How do you bind a surface where oily side chains sit right beside acidic ones? Covering the oily patches pays, but stripping water from a carboxylate is costly unless a polar partner takes its place. That is the problem posed by this site on a HEAT repeat domain-containing protein from Dictyoglomus.

The target: MRNELVEVFVKYGKSIIPILIERLKEEDLEIKSSTIIALGRIGDKSVVPHIVEVLNNHEELAVVCAGALAKIGDKSALCQTSYNIRIKFYRTSFYARKDKKAS

The starting binder, a nanobody: DVQLVESGGGVVQPGGSLRLSCVASGYTSSTYLMGWYRQAPGKEREKVAHIDRSGGTKYADSAKGRFTISRDESKNTVYLQMNSLRPEDTAAYYCRAFNLEYAYYYWGQGTLVTVSS

All structures and effects on binding here are computed predictions, not measurements. Numbering is sequential along each chain, with no antibody scheme. Residues belong to the binder unless marked as the target's, and CDR1, CDR2 and CDR3 are its binding loops.

Do p.Asp52Gln, p.Leu100Tyr and p.Tyr106Trp make the starting design a weaker binder?

Result: Yes, far weaker by prediction. Originally, Leu100 in CDR3 rests against target Leu29, Glu60 and Leu61, and its backbone hydrogen-bonds to target Ser33. Asp52 sits near the like-charged target Glu60, while Tyr106 grazes target Met1. The variant has no reliable pose, perhaps because tyrosine fits poorly in leucine's place.

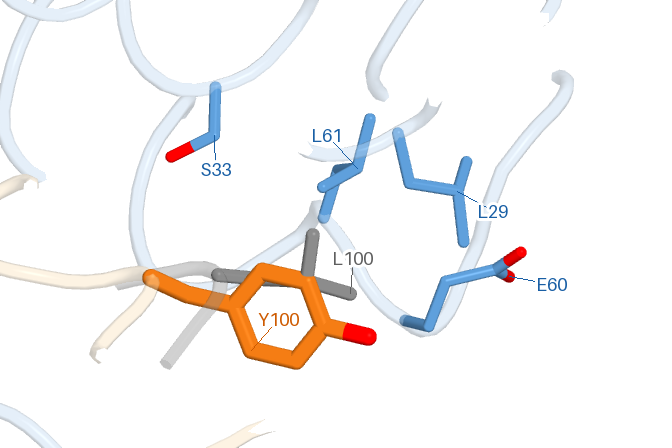
The p.Leu100Tyr substitution, old side chain in gray and new in orange, with target Leu29, Ser33, Glu60 and Leu61 in blue. Dashes in these pictures mark polar contacts in a single prediction; only those that persist from model to model count as bonds in the text.

How should p.Lys58Asp with p.Phe98Leu rank against the best design so far?

Result: Far below it in predicted binding. Lys58 in CDR2 forms a salt bridge with target Glu27, and Phe98 in CDR3 lies against target Glu30. No convincing complex emerges after the swap, which plausibly turns an attraction into a repulsion.

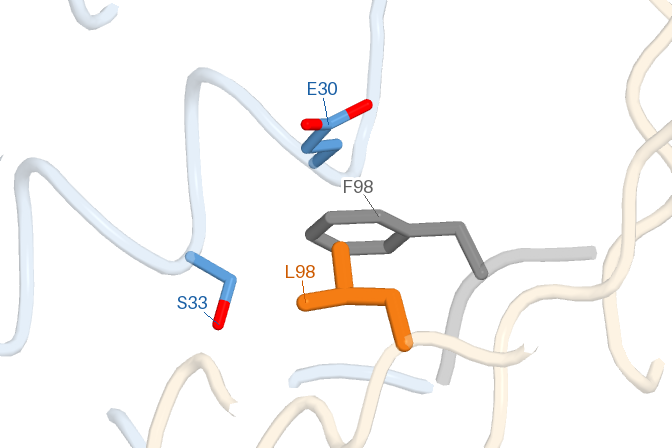
The p.Phe98Leu substitution beside target Glu30 and Ser33.

Assume p.Arg53Phe, p.Leu100Phe and p.Tyr105Gly are introduced. Is binding predicted to drop?

Result: Yes, steeply. This variant removes Arg53, which hydrogen-bonds to the backbone of target Glu60, enlarges Leu100, and deletes the Tyr105 ring that covers target Met1. Any of these could explain why it cannot be placed confidently.

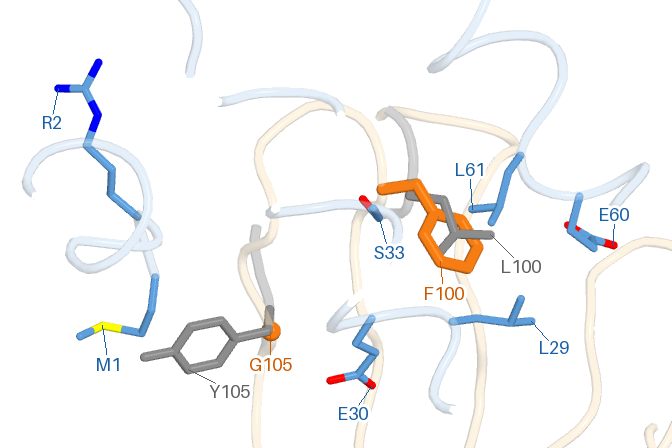
The p.Leu100Phe and p.Tyr105Gly substitutions, overlaid on the earlier pose, near target Met1, Leu29 and Leu61.

Would p.Arg96Tyr with p.Leu100Met weaken binding?

Result: Yes, the predicted loss is large. Arg96 in CDR3 pairs its charge with target Glu30, which neutral tyrosine cannot do. Methionine keeps position 100 hydrophobic but lacks leucine's branched shape. The pair yields no dependable pose.

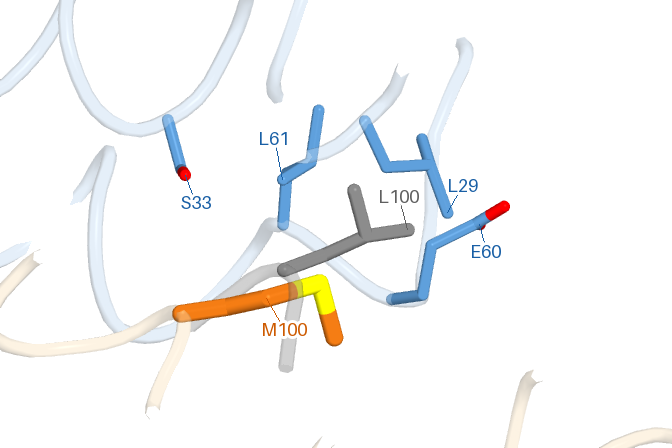
The p.Leu100Met substitution among target Leu29, Ser33, Glu60 and Leu61.

Where does a variant with p.Asp52Tyr, p.Phe98Asn and p.Tyr104Arg rank?

Result: Far below the best design so far, as computed. It gives up the Phe98 ring on target Glu30 and the Tyr104 ring on target Arg2 and Ala102. Arginine might also be repelled by target Arg2, though the new geometry is too uncertain to tell.

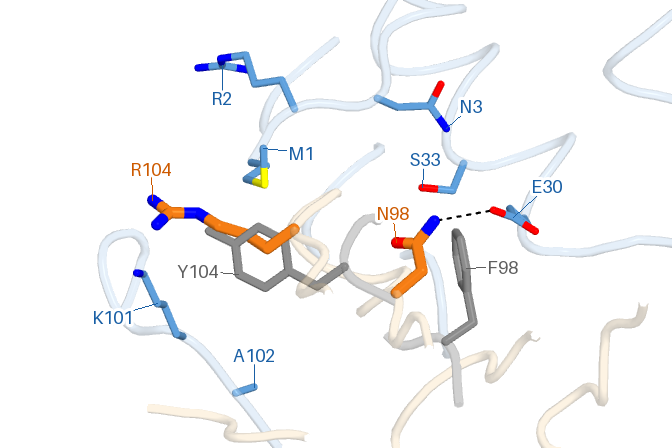
The p.Tyr104Arg and p.Phe98Asn substitutions near target Arg2, Glu30 and Ala102.

Suppose p.Arg53Lys, p.Leu100Tyr and p.Tyr104Phe go in. Does predicted binding fall?

Result: Yes, sharply. Two substitutions are conservative, keeping the charge at 53 and the ring at 104, yet no trustworthy pose appears. Suspicion again falls on a bulky tyrosine beside target Leu29 and Leu61, although it is not tested alone.

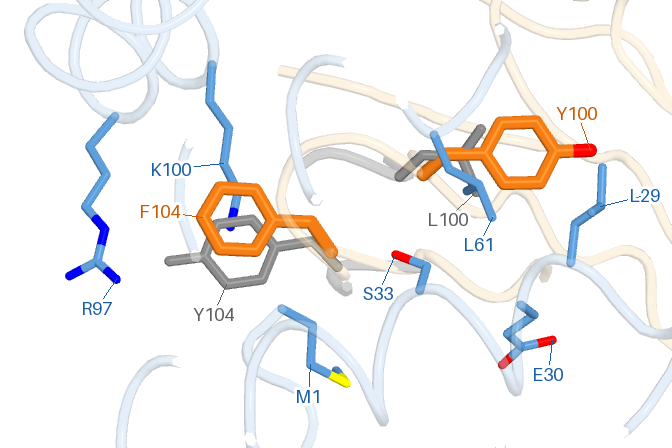
The p.Leu100Tyr and p.Tyr104Phe substitutions with target Met1, Leu29 and Leu61.

Is the binder weaker with p.Leu100Asp, p.Glu101Leu and p.Tyr102Ile?

Result: Yes, it is modelled as much weaker. In the starting loop, Glu101 leans on target Val63 and Tyr102 brushes target Ile37. The rewritten loop finds no clear placement. Aspartate at 100 probably suits neither the target's leucines nor its Glu60.

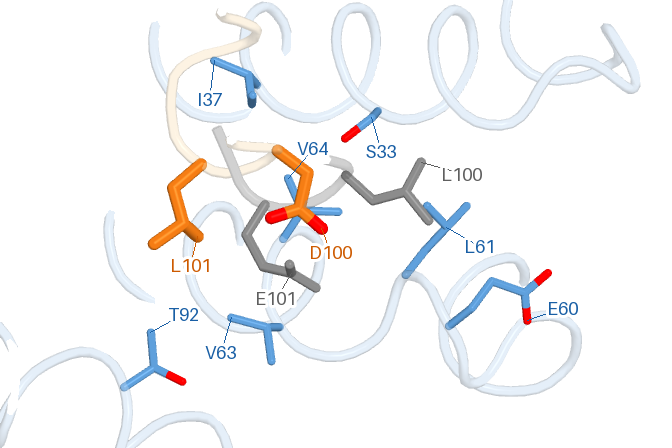
The p.Leu100Asp and p.Glu101Leu substitutions near target Glu60, Leu61 and Val63.

How do p.Ser54Lys, p.Phe98Tyr and p.Glu101Ser together compare with the best design so far?

Result: Predicted binding is lower. Position 54, previously without a steady partner, gains a salt bridge to target Glu59. Tyr98 stays on target Glu30 and adds a hydrogen bond to target Asn3, while Ser101 still meets target Val63. But the binder shifts, losing Leu33's packing on target Leu29, Arg96's packing on target Glu30 and Arg53's hydrogen bond. The new contacts apparently fail to repay those losses.

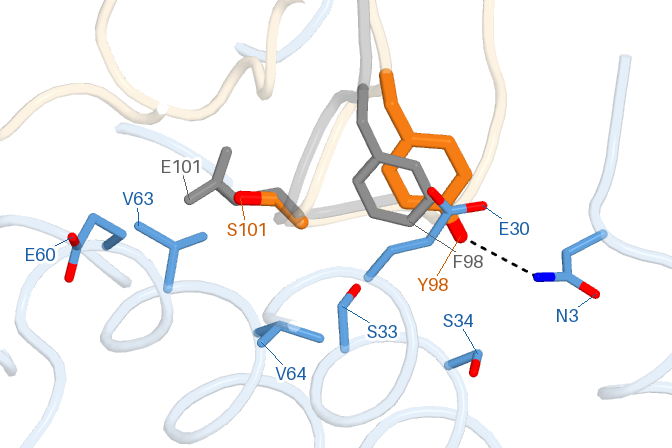
The p.Glu101Ser and p.Phe98Tyr substitutions with target Asn3, Glu30 and Val63.

With p.Phe98Leu, p.Ala103Val and p.Tyr104Arg in place, is binding expected to drop?

Result: Yes, by a lot. Ala103 normally nestles against target Asn3 and Ser34. The variant docks differently, with Leu98 on target Asn56, Val103 on target Val52 and Ala77, and Arg104 skimming target Ser76 and Gln80. This suggests the loop no longer fits its original site.

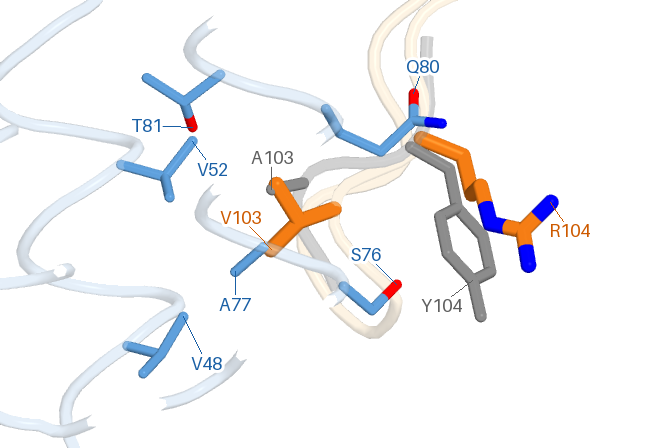
The p.Ala103Val and p.Tyr104Arg substitutions near target Val52, Ser76, Ala77 and Gln80, with the old binder overlaid on the new pose.

Do p.Glu101Asp and p.Tyr105Pro make a weaker binder?

Result: No, a stronger one by prediction, and both carry forward. The shorter Asp101 still reaches target Val63, while Pro105 gives up tyrosine's packing and backbone hydrogen bond with target Met1. As the pose shifts, Thr31 meets target Glu60, Leu33 meets target Glu30, and Ala103 trades packing on target Asn3 for a backbone hydrogen bond. Arg53's bond to target Glu60 and Arg96's packing are lost. Proline may favor a useful loop shape, but neither substitution is isolated.

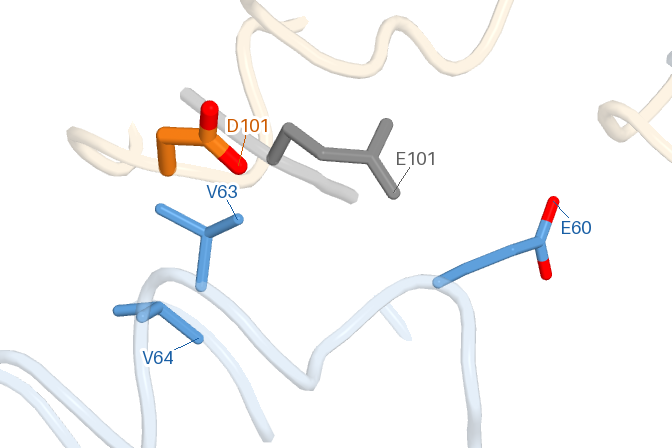
The p.Glu101Asp substitution beside target Glu60, Val63 and Val64.

How should p.Gly55Asp with p.Arg96Tyr rank against this updated design?

Result: Far below it in computed binding. Gly55 has no steady contact, but Arg96 still forms its salt bridge with target Glu30. Removing that positive charge while adding a negative one probably suits this acidic site badly, and the pose becomes uncertain.

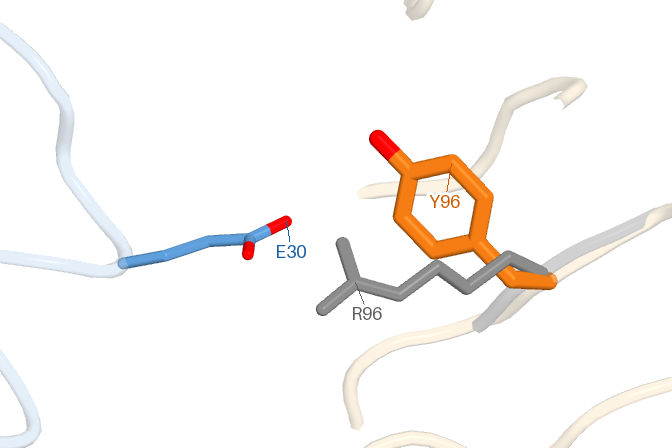
The p.Arg96Tyr substitution, overlaid on the earlier pose, beside target Glu30.

Assume p.Arg53Lys and p.Asn99Tyr are made. Is binding predicted to decline?

Result: Yes, greatly. In the best design so far, Arg53 forms a salt bridge with target Asp99, and binder Asn99 lightly touches target Ser33. The variant shifts, and neither replacement holds a steady contact. Keeping the charge does not guarantee keeping the bridge.

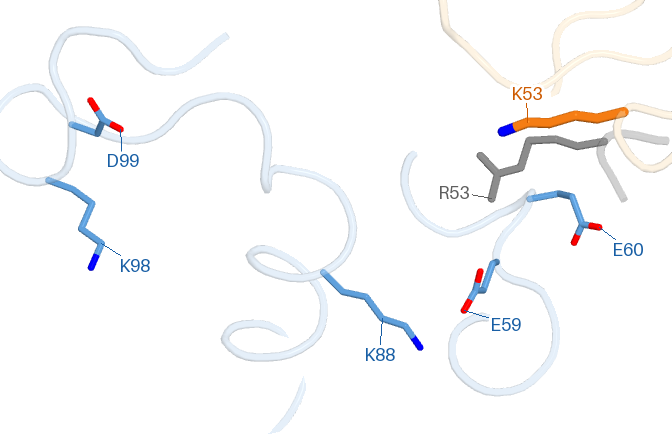
The p.Arg53Lys substitution with target Glu59, Glu60 and Asp99.

Would p.Arg53Glu and p.Ser54Pro loosen the binder's hold?

Result: Yes, predicted binding weakens. Reversing the charge at 53 forfeits the bridge to target Asp99, and Pro54, like serine before it, only grazes target Glu60. The binder also moves, taking Leu33 off target Glu30.

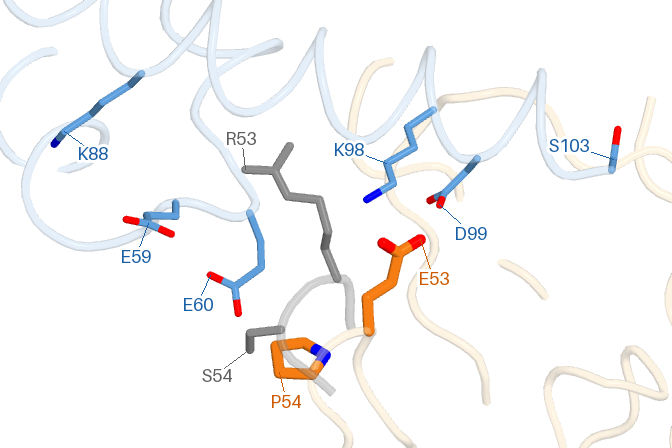
The p.Arg53Glu and p.Ser54Pro substitutions near target Glu60, Asp99 and Ser103.

Where does p.Met34Phe with p.Ala103Arg stand against the best design so far?

Result: Far lower in predicted binding. Ala103 fits against target Ser33 and Ser34, its backbone bonded to target Asn3, so arginine may be too large. Met34 has no steady target contact, but replacing it could disturb the nanobody itself. No credible pose settles the matter.

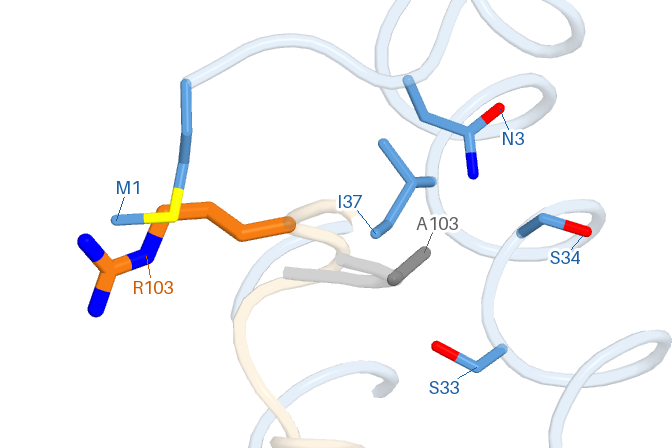
The p.Ala103Arg substitution, overlaid on the earlier pose, among target Asn3, Ser33 and Ser34.

Suppose CDR1 receives p.Thr28Tyr and p.Leu33Val. Is binding expected to drop?

Result: No, it is predicted to rise, and both carry forward. Position 28 exchanges a glancing contact with target Ser93 for equally light ones with target Tyr95, Ala96 and Arg97. Val33 stays on target Glu30. A shift brings Asp52 onto target Leu29 and Leu100 onto target Glu30, while Lys58 loses its salt bridge. The benefit may lie in this reseating, since the substituted residues' own contacts explain little.

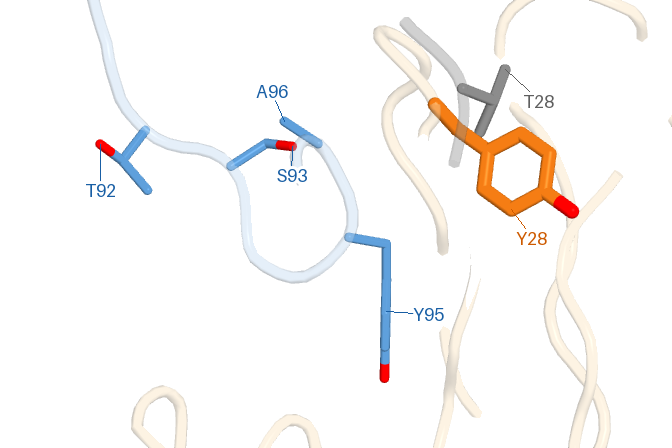
The p.Thr28Tyr substitution near target Thr92, Ser93, Tyr95 and Ala96.

Do p.Gly26Asp and p.Leu100Lys weaken this binder?

Result: Yes, severely, according to the prediction. Gly26 merely brushes target Lys98, whereas Leu100 now sits among target Leu29, Glu30, Ser33 and Leu61. The variant has no reliable pose. Even with acids nearby, burying lysine's charge against leucines is likely costly.

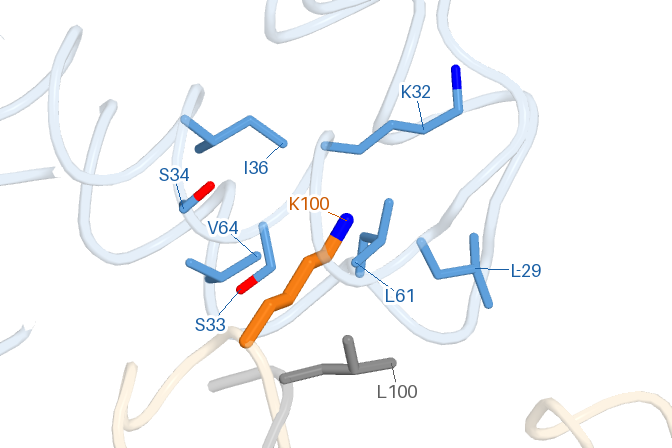
The p.Leu100Lys substitution, overlaid on the earlier pose, with target Leu29, Ser33 and Leu61.

How should a variant with p.Val33Arg, p.Tyr102Thr and p.Tyr104Leu be ranked?

Result: Above the best design so far in predicted binding, so all three are kept. Arg33 retains valine's contact with target Glu30 and adds salt bridges to target Asp28 and Glu30. Where both tyrosines rested on target Met1, Leu104 now spans target Met1, Arg2 and Asn3, and Thr102 grazes target Ile37. In the shifted pose, Ser54 hydrogen-bonds to target Glu60 and Asp52 leaves target Leu29. Charge pairing is an appealing explanation, though the credit cannot be divided.

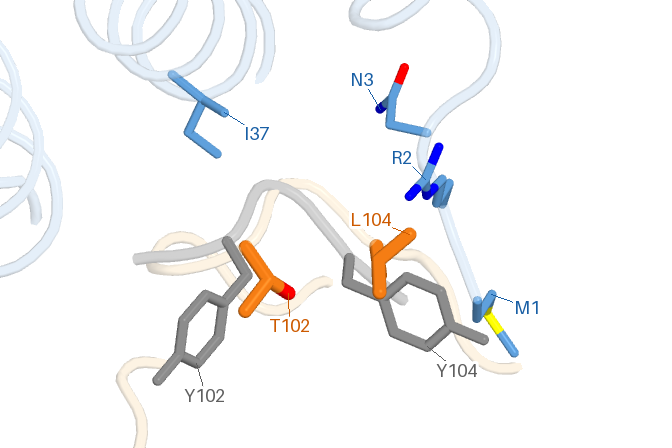
The p.Tyr104Leu and p.Tyr102Thr substitutions with target Met1, Arg2, Asn3 and Ile37.

Assume p.Thr31Asp, p.Arg33Phe and p.Leu104Arg are introduced. Does predicted binding drop?

Result: Yes, heavily. Phe33 reaches target Leu29 but cannot replace arginine's salt bridges. Position 31 moves from target Glu60 to target Lys100, and Arg104 swaps leucine's packing for a hydrogen bond to the backbone of target Met1. Ser54 loses its bonds to target Glu60, and fresh packing by Ala103 and Pro105 seems too little to compensate.

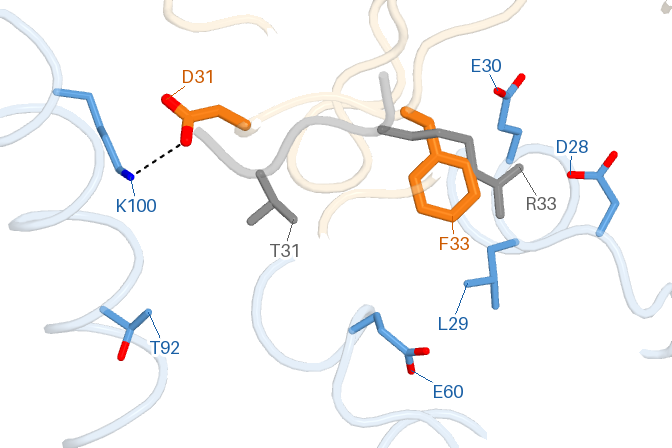
The p.Arg33Phe and p.Thr31Asp substitutions near target Asp28, Leu29, Glu30, Glu60 and Lys100.

The best design overall differs from the start by p.Thr28Tyr, p.Leu33Arg, p.Glu101Asp, p.Tyr102Thr, p.Tyr104Leu and p.Tyr105Pro. It is predicted to bind far better, with a confidently modelled interface.

Its sequence: DVQLVESGGGVVQPGGSLRLSCVASGYYSSTYRMGWYRQAPGKEREKVAHIDRSGGTKYADSAKGRFTISRDESKNTVYLQMNSLRPEDTAAYYCRAFNLDTALPYWGQGTLVTVSS

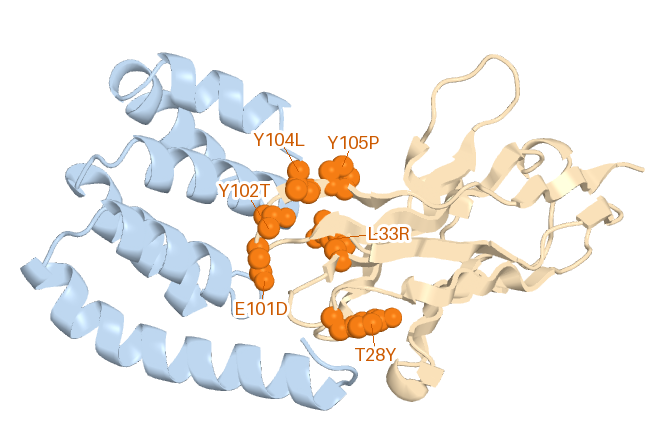
The whole final complex, with the target pale blue, the binder pale orange and side chains that differ from the start as orange spheres.

So what does this target want? For its acids, the predictions favor positive and polar partners: Arg33 for target Asp28 and Glu30, Arg96 for target Glu30, and hydrogen bonds from Ser54 and the Arg53 backbone to target Glu60. Thr31 and Phe98 add packing against those glutamates. The match is imperfect, since Asp52 remains near target Glu60 and Glu73 near target Asp99.

Along CDR3, they favor modestly sized side chains: Leu100 against target Leu29 and Leu61, Asp101 on target Val63, a small Ala103 by target Asn3 and Ser34, and a hydrophobic Leu104 across the target's N terminus.

They argue against replacing Arg53, Arg96, Phe98 or Leu100, enlarging Ala103, or putting arginine at 104. Every variant combines substitutions, so these warnings are inferred from recurring patterns. The most persistent concerns Leu100, where aromatic, charged and methionine replacements all accompany large predicted losses.